The target was a colicin E3-like ribonuclease domain-containing protein from Bdelloidea; the chain shown may be only one domain of it. Colicin E3 itself is a bacterial toxin that cuts ribosomal RNA. The binder was a nanobody of 125 residues, numbered sequentially along the chain rather than by an antibody scheme.

Target sequence: MQPSESAVWTKLKPWRGAVKRDDAGDLYQWDYTHGDIEVYNSRGEHKGCIDPTTGAKTKPPVKGRKITV

Starting nanobody sequence: EVQLVESGGGLVQPGGSLRLSCAASGVTFRTLAMGWFRQAPGKGREFVATHVFDEGEDRTNYADSVKGRFTISRDNAGNSVYLQMNSLRAEDTAVYYCLFLFEIDPPRHRYKYYWGQGTQVTVSS

Predicted complex (target, then binder):
Amino acid sequence: MQPSESAVWTKLKPWRGAVKRDDAGDLYQWDYTHGDIEVYNSRGEHKGCIDPTTGAKTKPPVKGRKITV
Amino acid sequence: EVQLVESGGGLVQPGGSLRLSCAASGVTFRTLAMGWFRQAPGKGREFVATHVFDEGEDRTNYADSVKGRFTISRDNAGNSVYLQMNSLRAEDTAVYYCLFLFEIDPPRHRYKYYWGQGTQVTVSS
Repeated sequence: MQPSESAVWTKLKPWRGAVKRDDAGDLYQWDYTHGDIEVYNSRGEHKGCIDPTTGAKTKPPVKGRKITV
Repeated sequence: EVQLVESGGGLVQPGGSLRLSCAASGVTFRTLAMGWFRQAPGKGREFVATHVFDEGEDRTNYADSVKGRFTISRDNAGNSVYLQMNSLRAEDTAVYYCLFLFEIDPPRHRYKYYWGQGTQVTVSS
């Protein structure tokens, strides 16, 4: 599935580079390797992964996984 | 083997209502989400509504074009999902597909989509 085909992804706002955000401040990164979306809180702490078709949580948070904010 | 059976489609006048049903049988996996998509002639498949299971709280999402008119719901006792469609318009004419997302391998976090065969909804005078 391509990012342009995902209503979950396309509704998100641009933030920095390939990372998008929602109105609550959560950050989203498309994972081309696994075909899902990585989710982080506004501090860059990993919140898990979601399915790009439905938005369902598919993987739990990975302790210590972060992105730069 | 999981099988999905949609029902409830048909011909209805503008402003009318329909209730779509989708029953999943042969389910041995945990359900992560249920939903409805539609496809009008000459167009791609379009998101309509989803019901997502989250620990402690379920979530629903709707396409902007159907908000306030369509309601997704489910059977707590079974594996069925419904779409109540009110105030129907000509642009709602499409084949409606139900969708289930199951977790098929919890240790490896693998999941699989199952799609229904589709049910025709026609909104015409």

The site was a mostly loop-built patch of the target: H34, then G35 and D36 in a strand, then the loop from D51 to P60. It mixed acidic residues (D36, D51), basic ones (K57, K59), two prolines and a run of small residues (T53 to A56). In the starting design, CDR2 lay over T54 to A56, while CDR3 reached D51, T53 and T58 to P60. Every structure and every outcome below was computed with a structure prediction model, and nothing was measured. Each design was compared with the best design so far.

**Design 1: L99N and Y113M**

Both mutations fell in CDR3, and together they were predicted to diminish binding greatly. The best design so far was kept. Y113 had made an H-bond to the target's D51 and T53 and packed against both, while L99 had only grazed T53 and T54. With N99 and M113, the model no longer placed the nanobody reliably. Putting a polar amide where a greasy leucine had been may have contributed, but the two mutations were not separated.

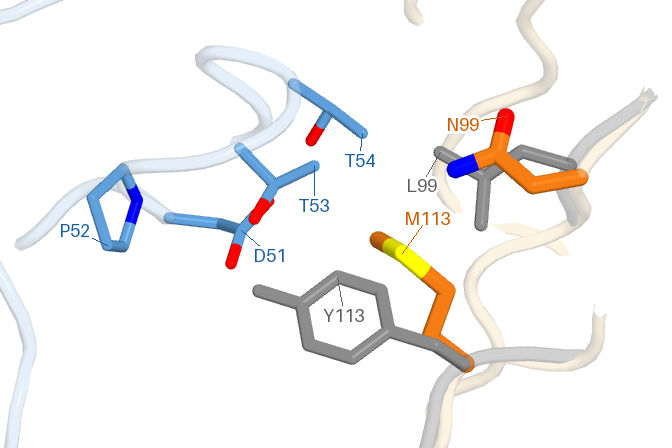
Close-up of L99N and Y113M near D51, P52, T53 and T54 of the target (blue), with old side chains in gray and new ones in orange, laid onto the earlier design's pose. These views use one predicted model apiece and draw its polar contacts as dashes; a bond that most other predictions lack is treated as absent in the text.

**Design 2: V52W and Y111N**

The predicted effect of this pair, one mutation in CDR2 and one in CDR3, was close to nil, so the best design so far stayed in place. V52 had packed on the target's A56; the larger W52 covered G55 as well. Y111 had packed on T58, and the shorter N111 hardly reached it. T50 also gained an H-bond to the backbone of T54. The gains in CDR2 may have offset the loss in CDR3.

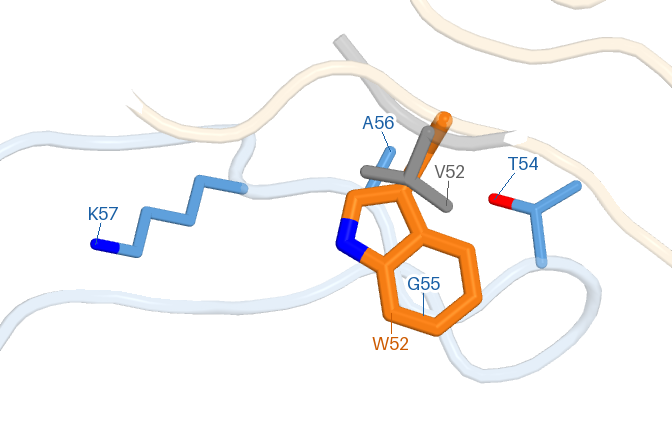
Close-up of V52W beside T54, G55, A56 and K57 of the target.

**Design 3: L32V and Y113L**

This design was predicted to bind much more weakly and was not carried forward. L32, in CDR1, had lightly touched the target's A56 and K57, and Y113 had bonded to and packed on D51 and T53. No dependable placement remained with V32 and L113. Leucine cannot make the H-bond that tyrosine made, but the contacts do not show whether that, or the change at position 32, caused so large a drop.

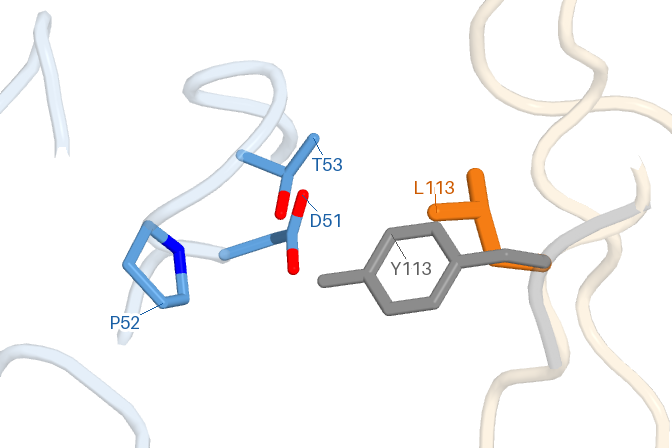
Close-up of Y113L near D51, P52 and T53 of the target, laid onto the earlier design's pose.

**Design 4: T50S and L101P**

The predicted effect was strongly negative, and the best design so far did not change. T50, in CDR2, had packed on the target's T54, and L101, in CDR3, on D51. Neither contact could be assigned with confidence afterwards. Proline is rigid and may have disturbed the shape of CDR3, whereas serine for threonine is a milder swap; still, the pair was tested only together.

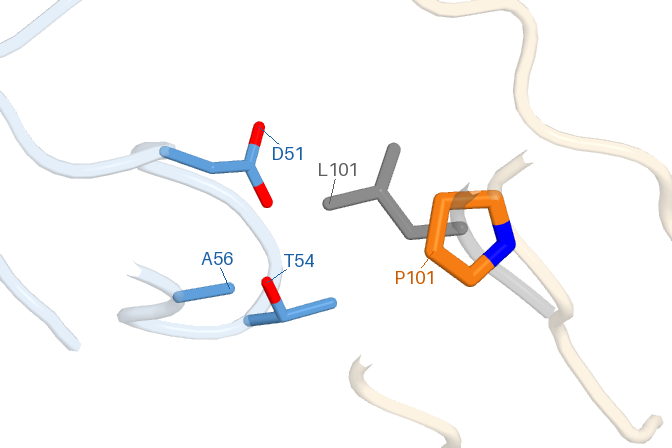
Close-up of L101P near D51, T54 and A56 of the target, laid onto the earlier design's pose.

**Design 5: V52T and Y113V**

Predicted binding was about the same as before, and the mutations were not kept. T52 still packed on the target's A56, as V52 had. V113 lost the H-bond to D51 and T53 and only brushed against them. The design therefore tolerated losing most of the Y113 contact, which suggests that this loss alone may not explain the failures of Y113M and Y113L in their pairs.

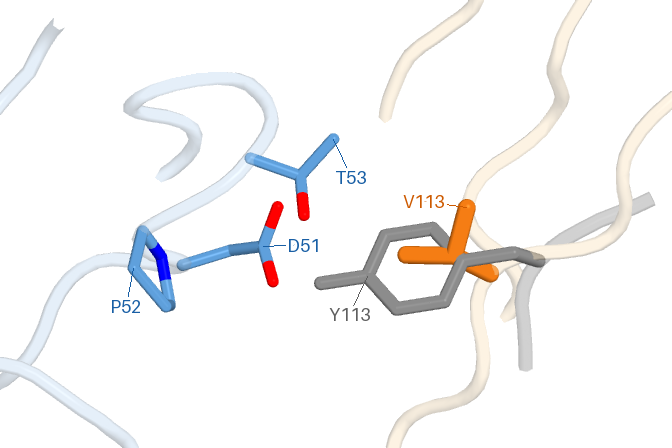
Close-up of Y113V near D51, P52 and T53 of the target.

**Design 6: V52T and L101P**

Binding was predicted to be far weaker, leaving the best design so far unchanged. V52 had packed on the target's A56 and L101 on D51, and the model lost its grip on how the two proteins met. V52T had just been tolerated alongside Y113V, so L101P is the likelier cause. The rigidity of proline in CDR3 is a plausible reason.

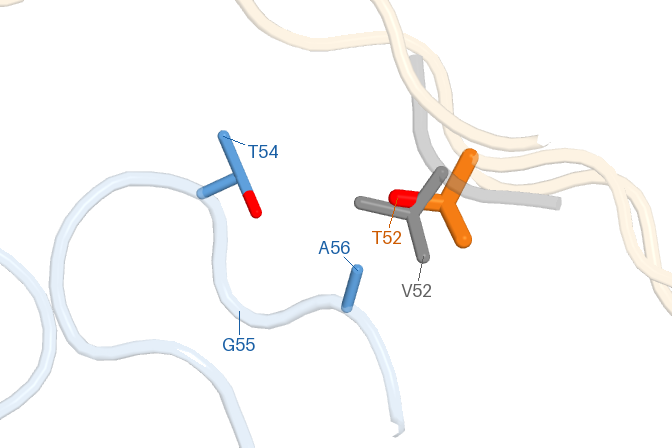
Close-up of V52T near T54, G55 and A56 of the target, laid onto the earlier design's pose.

**Design 7: L101N and Y113S**

Hardly any change in binding was predicted for these two CDR3 mutations, and they were set aside. L101 had packed on the target's D51; N101 instead packed on T54 and made an H-bond to it. S113 kept no lasting contact in place of Y113's bond and packing at D51 and T53. Nearby, L99 now packed on T54, and Y111 packed on D51 and formed an H-bond to it. These new contacts may have made up for the lost ones.

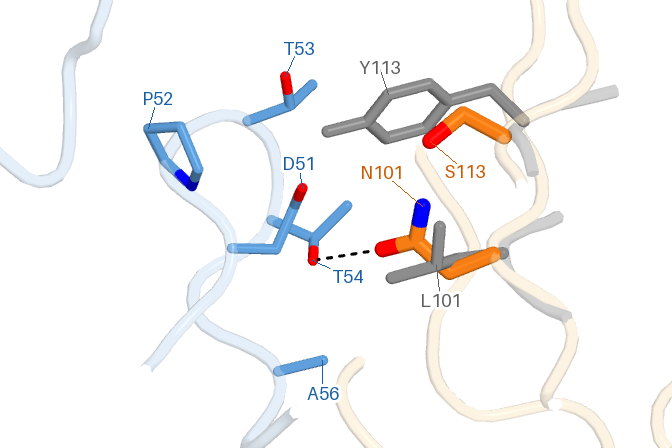
Close-up of L101N and Y113S near D51, P52, T53, T54 and A56 of the target.

**Design 8: A33S and L101I**

The pair was predicted to diminish binding greatly, so the best design so far remained. A33, in CDR1, had packed on the target's T54, and L101 on D51. Both mutations look mild, since serine is only slightly larger than alanine and isoleucine is as greasy as leucine. Even so, the predicted complex fell apart, and the contacts offer no clear reason.

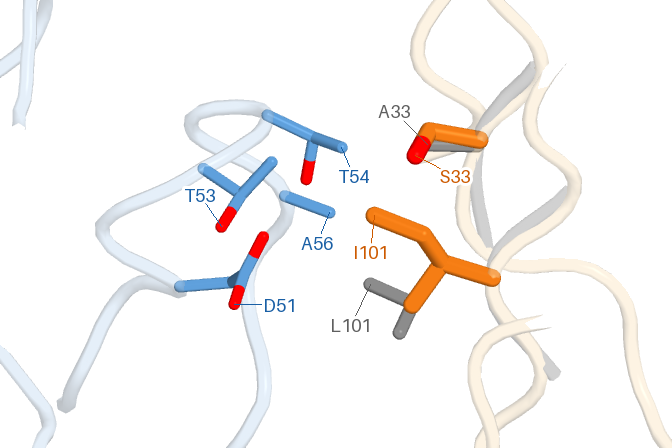
Close-up of A33S and L101I near D51, T53, T54 and A56 of the target, laid onto the earlier design's pose.

**Design 9: E55D and H109Y**

This pair was predicted to bind more tightly and became the best design so far. Position 55, in CDR2, had no steady contact with the target as either E or D. In CDR3, Y109 packed on K59 and P60 just as H109 had. Tyrosine's larger aromatic ring may suit the proline and the lysine's carbon chain better, but the listed contacts did not change, and the mutations were not tested apart.

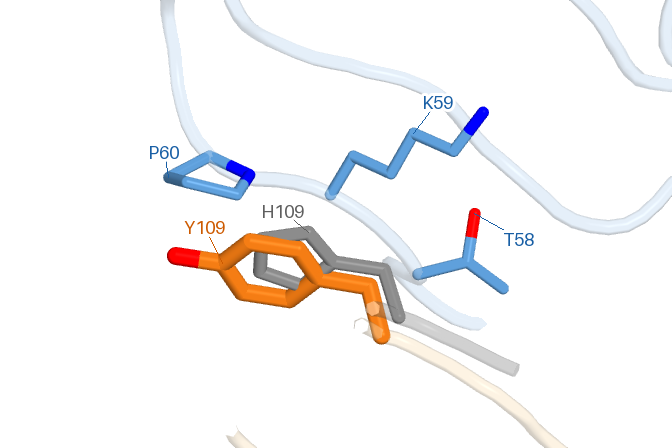
Close-up of H109Y near T58, K59 and P60 of the target.

**Design 10: V52N and D55W**

The predicted effect of these two CDR2 mutations was positive, and both were carried forward in the new best design so far. N52 kept V52's packing on the target's A56 and added an H-bond to the backbone of T54. W55 packed along K57 to P60, where D55 had touched nothing steadily. D54 now packed on K57 and bonded to its backbone, and the nanobody's E57 formed a salt bridge with K57. F47 lost its packing on A7. The broad, greasy tryptophan probably helped by covering more of the loop, though N52 may share the credit.

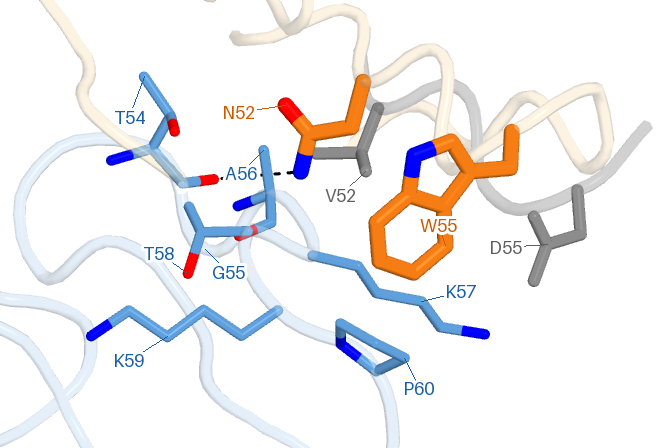
Close-up of V52N and D55W near T54, G55, A56, K57, T58, K59 and P60 of the target.

**Design 11: A33Q and Y111S**

A steep loss of binding was predicted, and neither mutation was kept. A33 had packed on the target's T54 and Y111 on T58; no trustworthy arrangement was left to show what replaced them. Glutamine is much bulkier than alanine and may not have fitted beside T54, but Y111S could also have contributed.

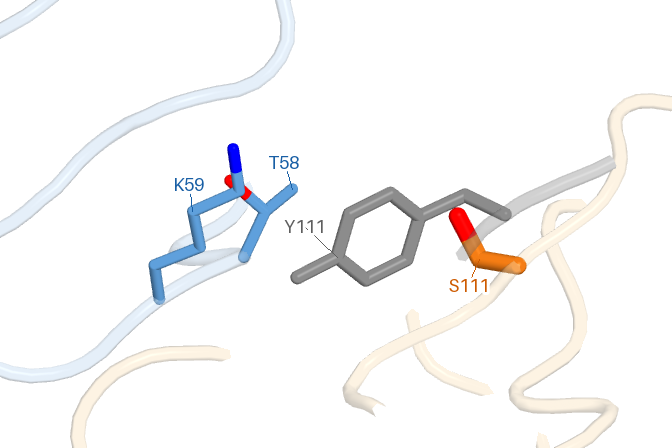
Close-up of Y111S near T58 and K59 of the target, laid onto the earlier design's pose.

**Design 12: D54T and Y111E**

This design, too, was predicted to bind far more weakly, and the best design so far stood. D54 had packed on the target's K57 and bonded to its backbone, while Y111 had packed on T58. With T54 and E111 in the nanobody, the interface could not be modelled with confidence. T54 gave up a negative charge beside a lysine, and E111 added one in a region that holds the target's D36 and D51. Either could have hurt.

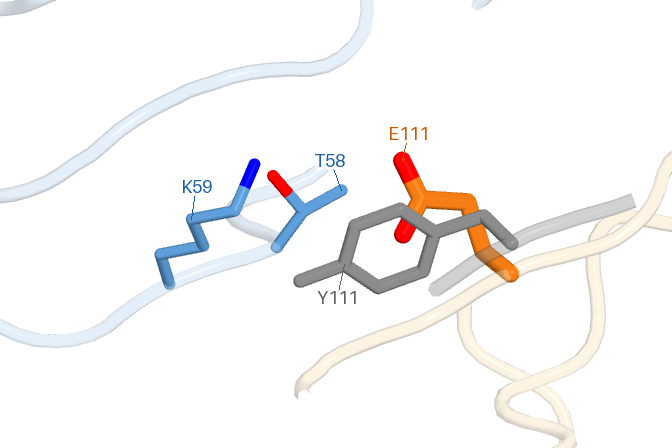
Close-up of Y111E near T58 and K59 of the target.

**Design 13: W55Y and Y113T**

Predicted binding barely moved, and the mutations were not adopted. Y55 packed on the target's K57 and made an H-bond to the backbone of T58, but gave up W55's wider packing over T58, K59 and P60. T113 held no steady contact where Y113 had engaged D51 and T53. Another aromatic residue at position 55 may have preserved enough of the interface.

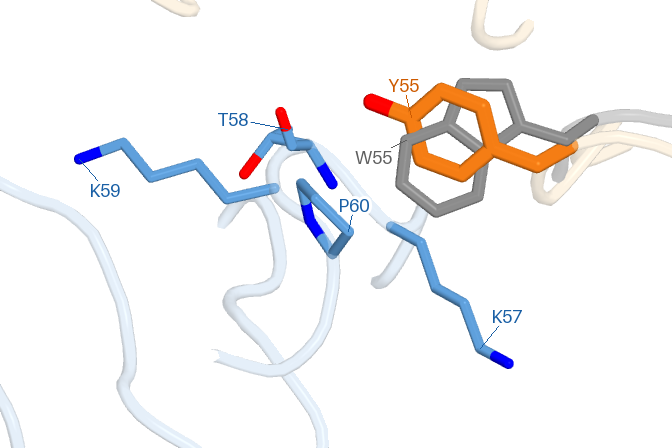
Close-up of W55Y near K57, T58, K59 and P60 of the target.

**Design 14: T50V and D54N**

The two CDR2 mutations were predicted to weaken binding, and the best design so far was retained. V50 still packed on the target's T54. N54, however, only skimmed A56 and K57, losing D54's packing and its H-bond to the K57 backbone. W55 no longer packed on P60, and the E57 salt bridge with K57 disappeared. Removing the negative charge beside K57 is a likely reason, since contact at position 50 was kept.

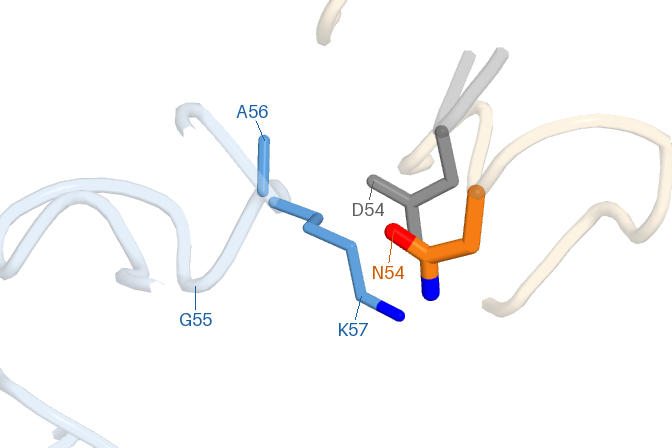
Close-up of D54N near G55, A56 and K57 of the target.

**Design 15: N52H and L99N**

Predicted binding dropped sharply, and the design was not carried forward. N52 had packed on the target's A56 and bonded to the backbone of T54, and L99 had lightly touched T53 and T54. The model could not settle on a binding arrangement. Histidine is bulkier than asparagine, and L99N again put a polar group in place of a greasy one; which mattered more is unresolved.

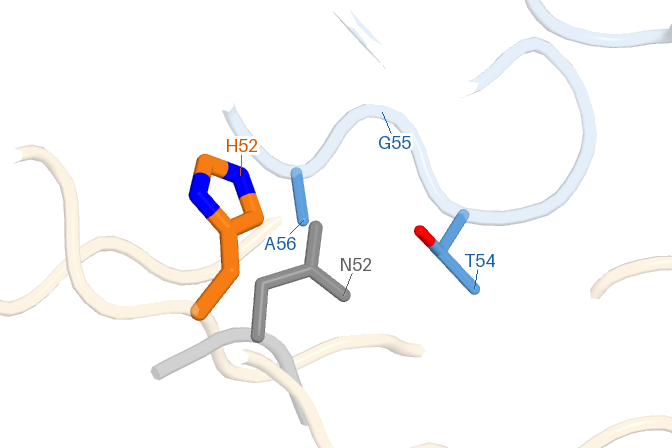
Close-up of N52H near T54, G55 and A56 of the target.

**Design 16: E103L and Y111K**

This CDR3 pair was predicted to boost binding and became the best design so far. Y111 had packed on the target's T58. K111 instead formed salt bridges with D36 and D51, packed on D51 and made an H-bond to the backbone of G35. L32 now packed on T58, while W55 lost its packing on P60. Position 103 had no steady contact before or after. A positive charge between two acidic residues is the likely source of the gain, although E103L was not tested alone.

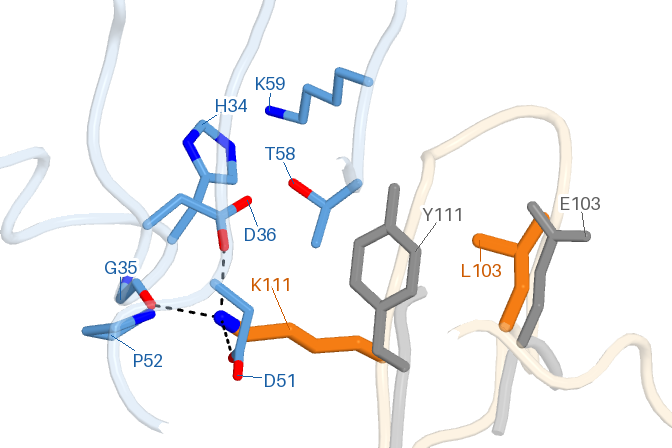
Close-up of E103L and Y111K near H34, G35, D36, D51, P52, T58 and K59 of the target.

**The final design**

The last design was the best overall. It carried V52N, E55W, E103L, H109Y and Y111K, and was predicted to bind far more tightly than the starting nanobody, with moderate confidence in the modelled interface.

Final nanobody sequence: EVQLVESGGGLVQPGGSLRLSCAASGVTFRTLAMGWFRQAPGKGREFVATHNFDWGEDRTNYADSVKGRFTISRDNAGNSVYLQMNSLRAEDTAVYYCLFLFLIDPPRYRKKYYWGQGTQVTVSS

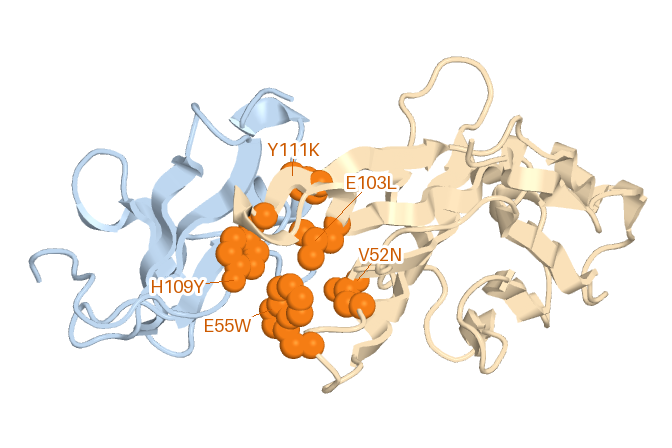
The whole final complex, with the target in pale blue, the nanobody in pale orange and the side chains that differ from the start as orange spheres.

**What this target wants from a binder**

The predictions favor a nanobody that matches the charges of the site and covers its loop. Near D36 and D51, position 111 did best with a positive lysine; glutamate there came with a collapse. Beside K57, position 54 favored a negative aspartate, as both replacements came with weaker predicted binding. Position 55 favored a broad aromatic: tryptophan came with a gain, and tyrosine held level. Position 109 favored tyrosine against K59 and P60.

Around T54 and A56, position 52 accepted valine, threonine, tryptophan and asparagine, with asparagine in the best design. Position 33 seemed to want its small alanine, since both replacements failed, though always with a partner mutation. In CDR3, proline at position 101 and asparagine at 99 are best avoided, as each appeared in two collapsed designs. Y113 made good contacts with D51 and T53, yet valine, serine and threonine were each tolerated there in pairs, so it looks helpful rather than essential.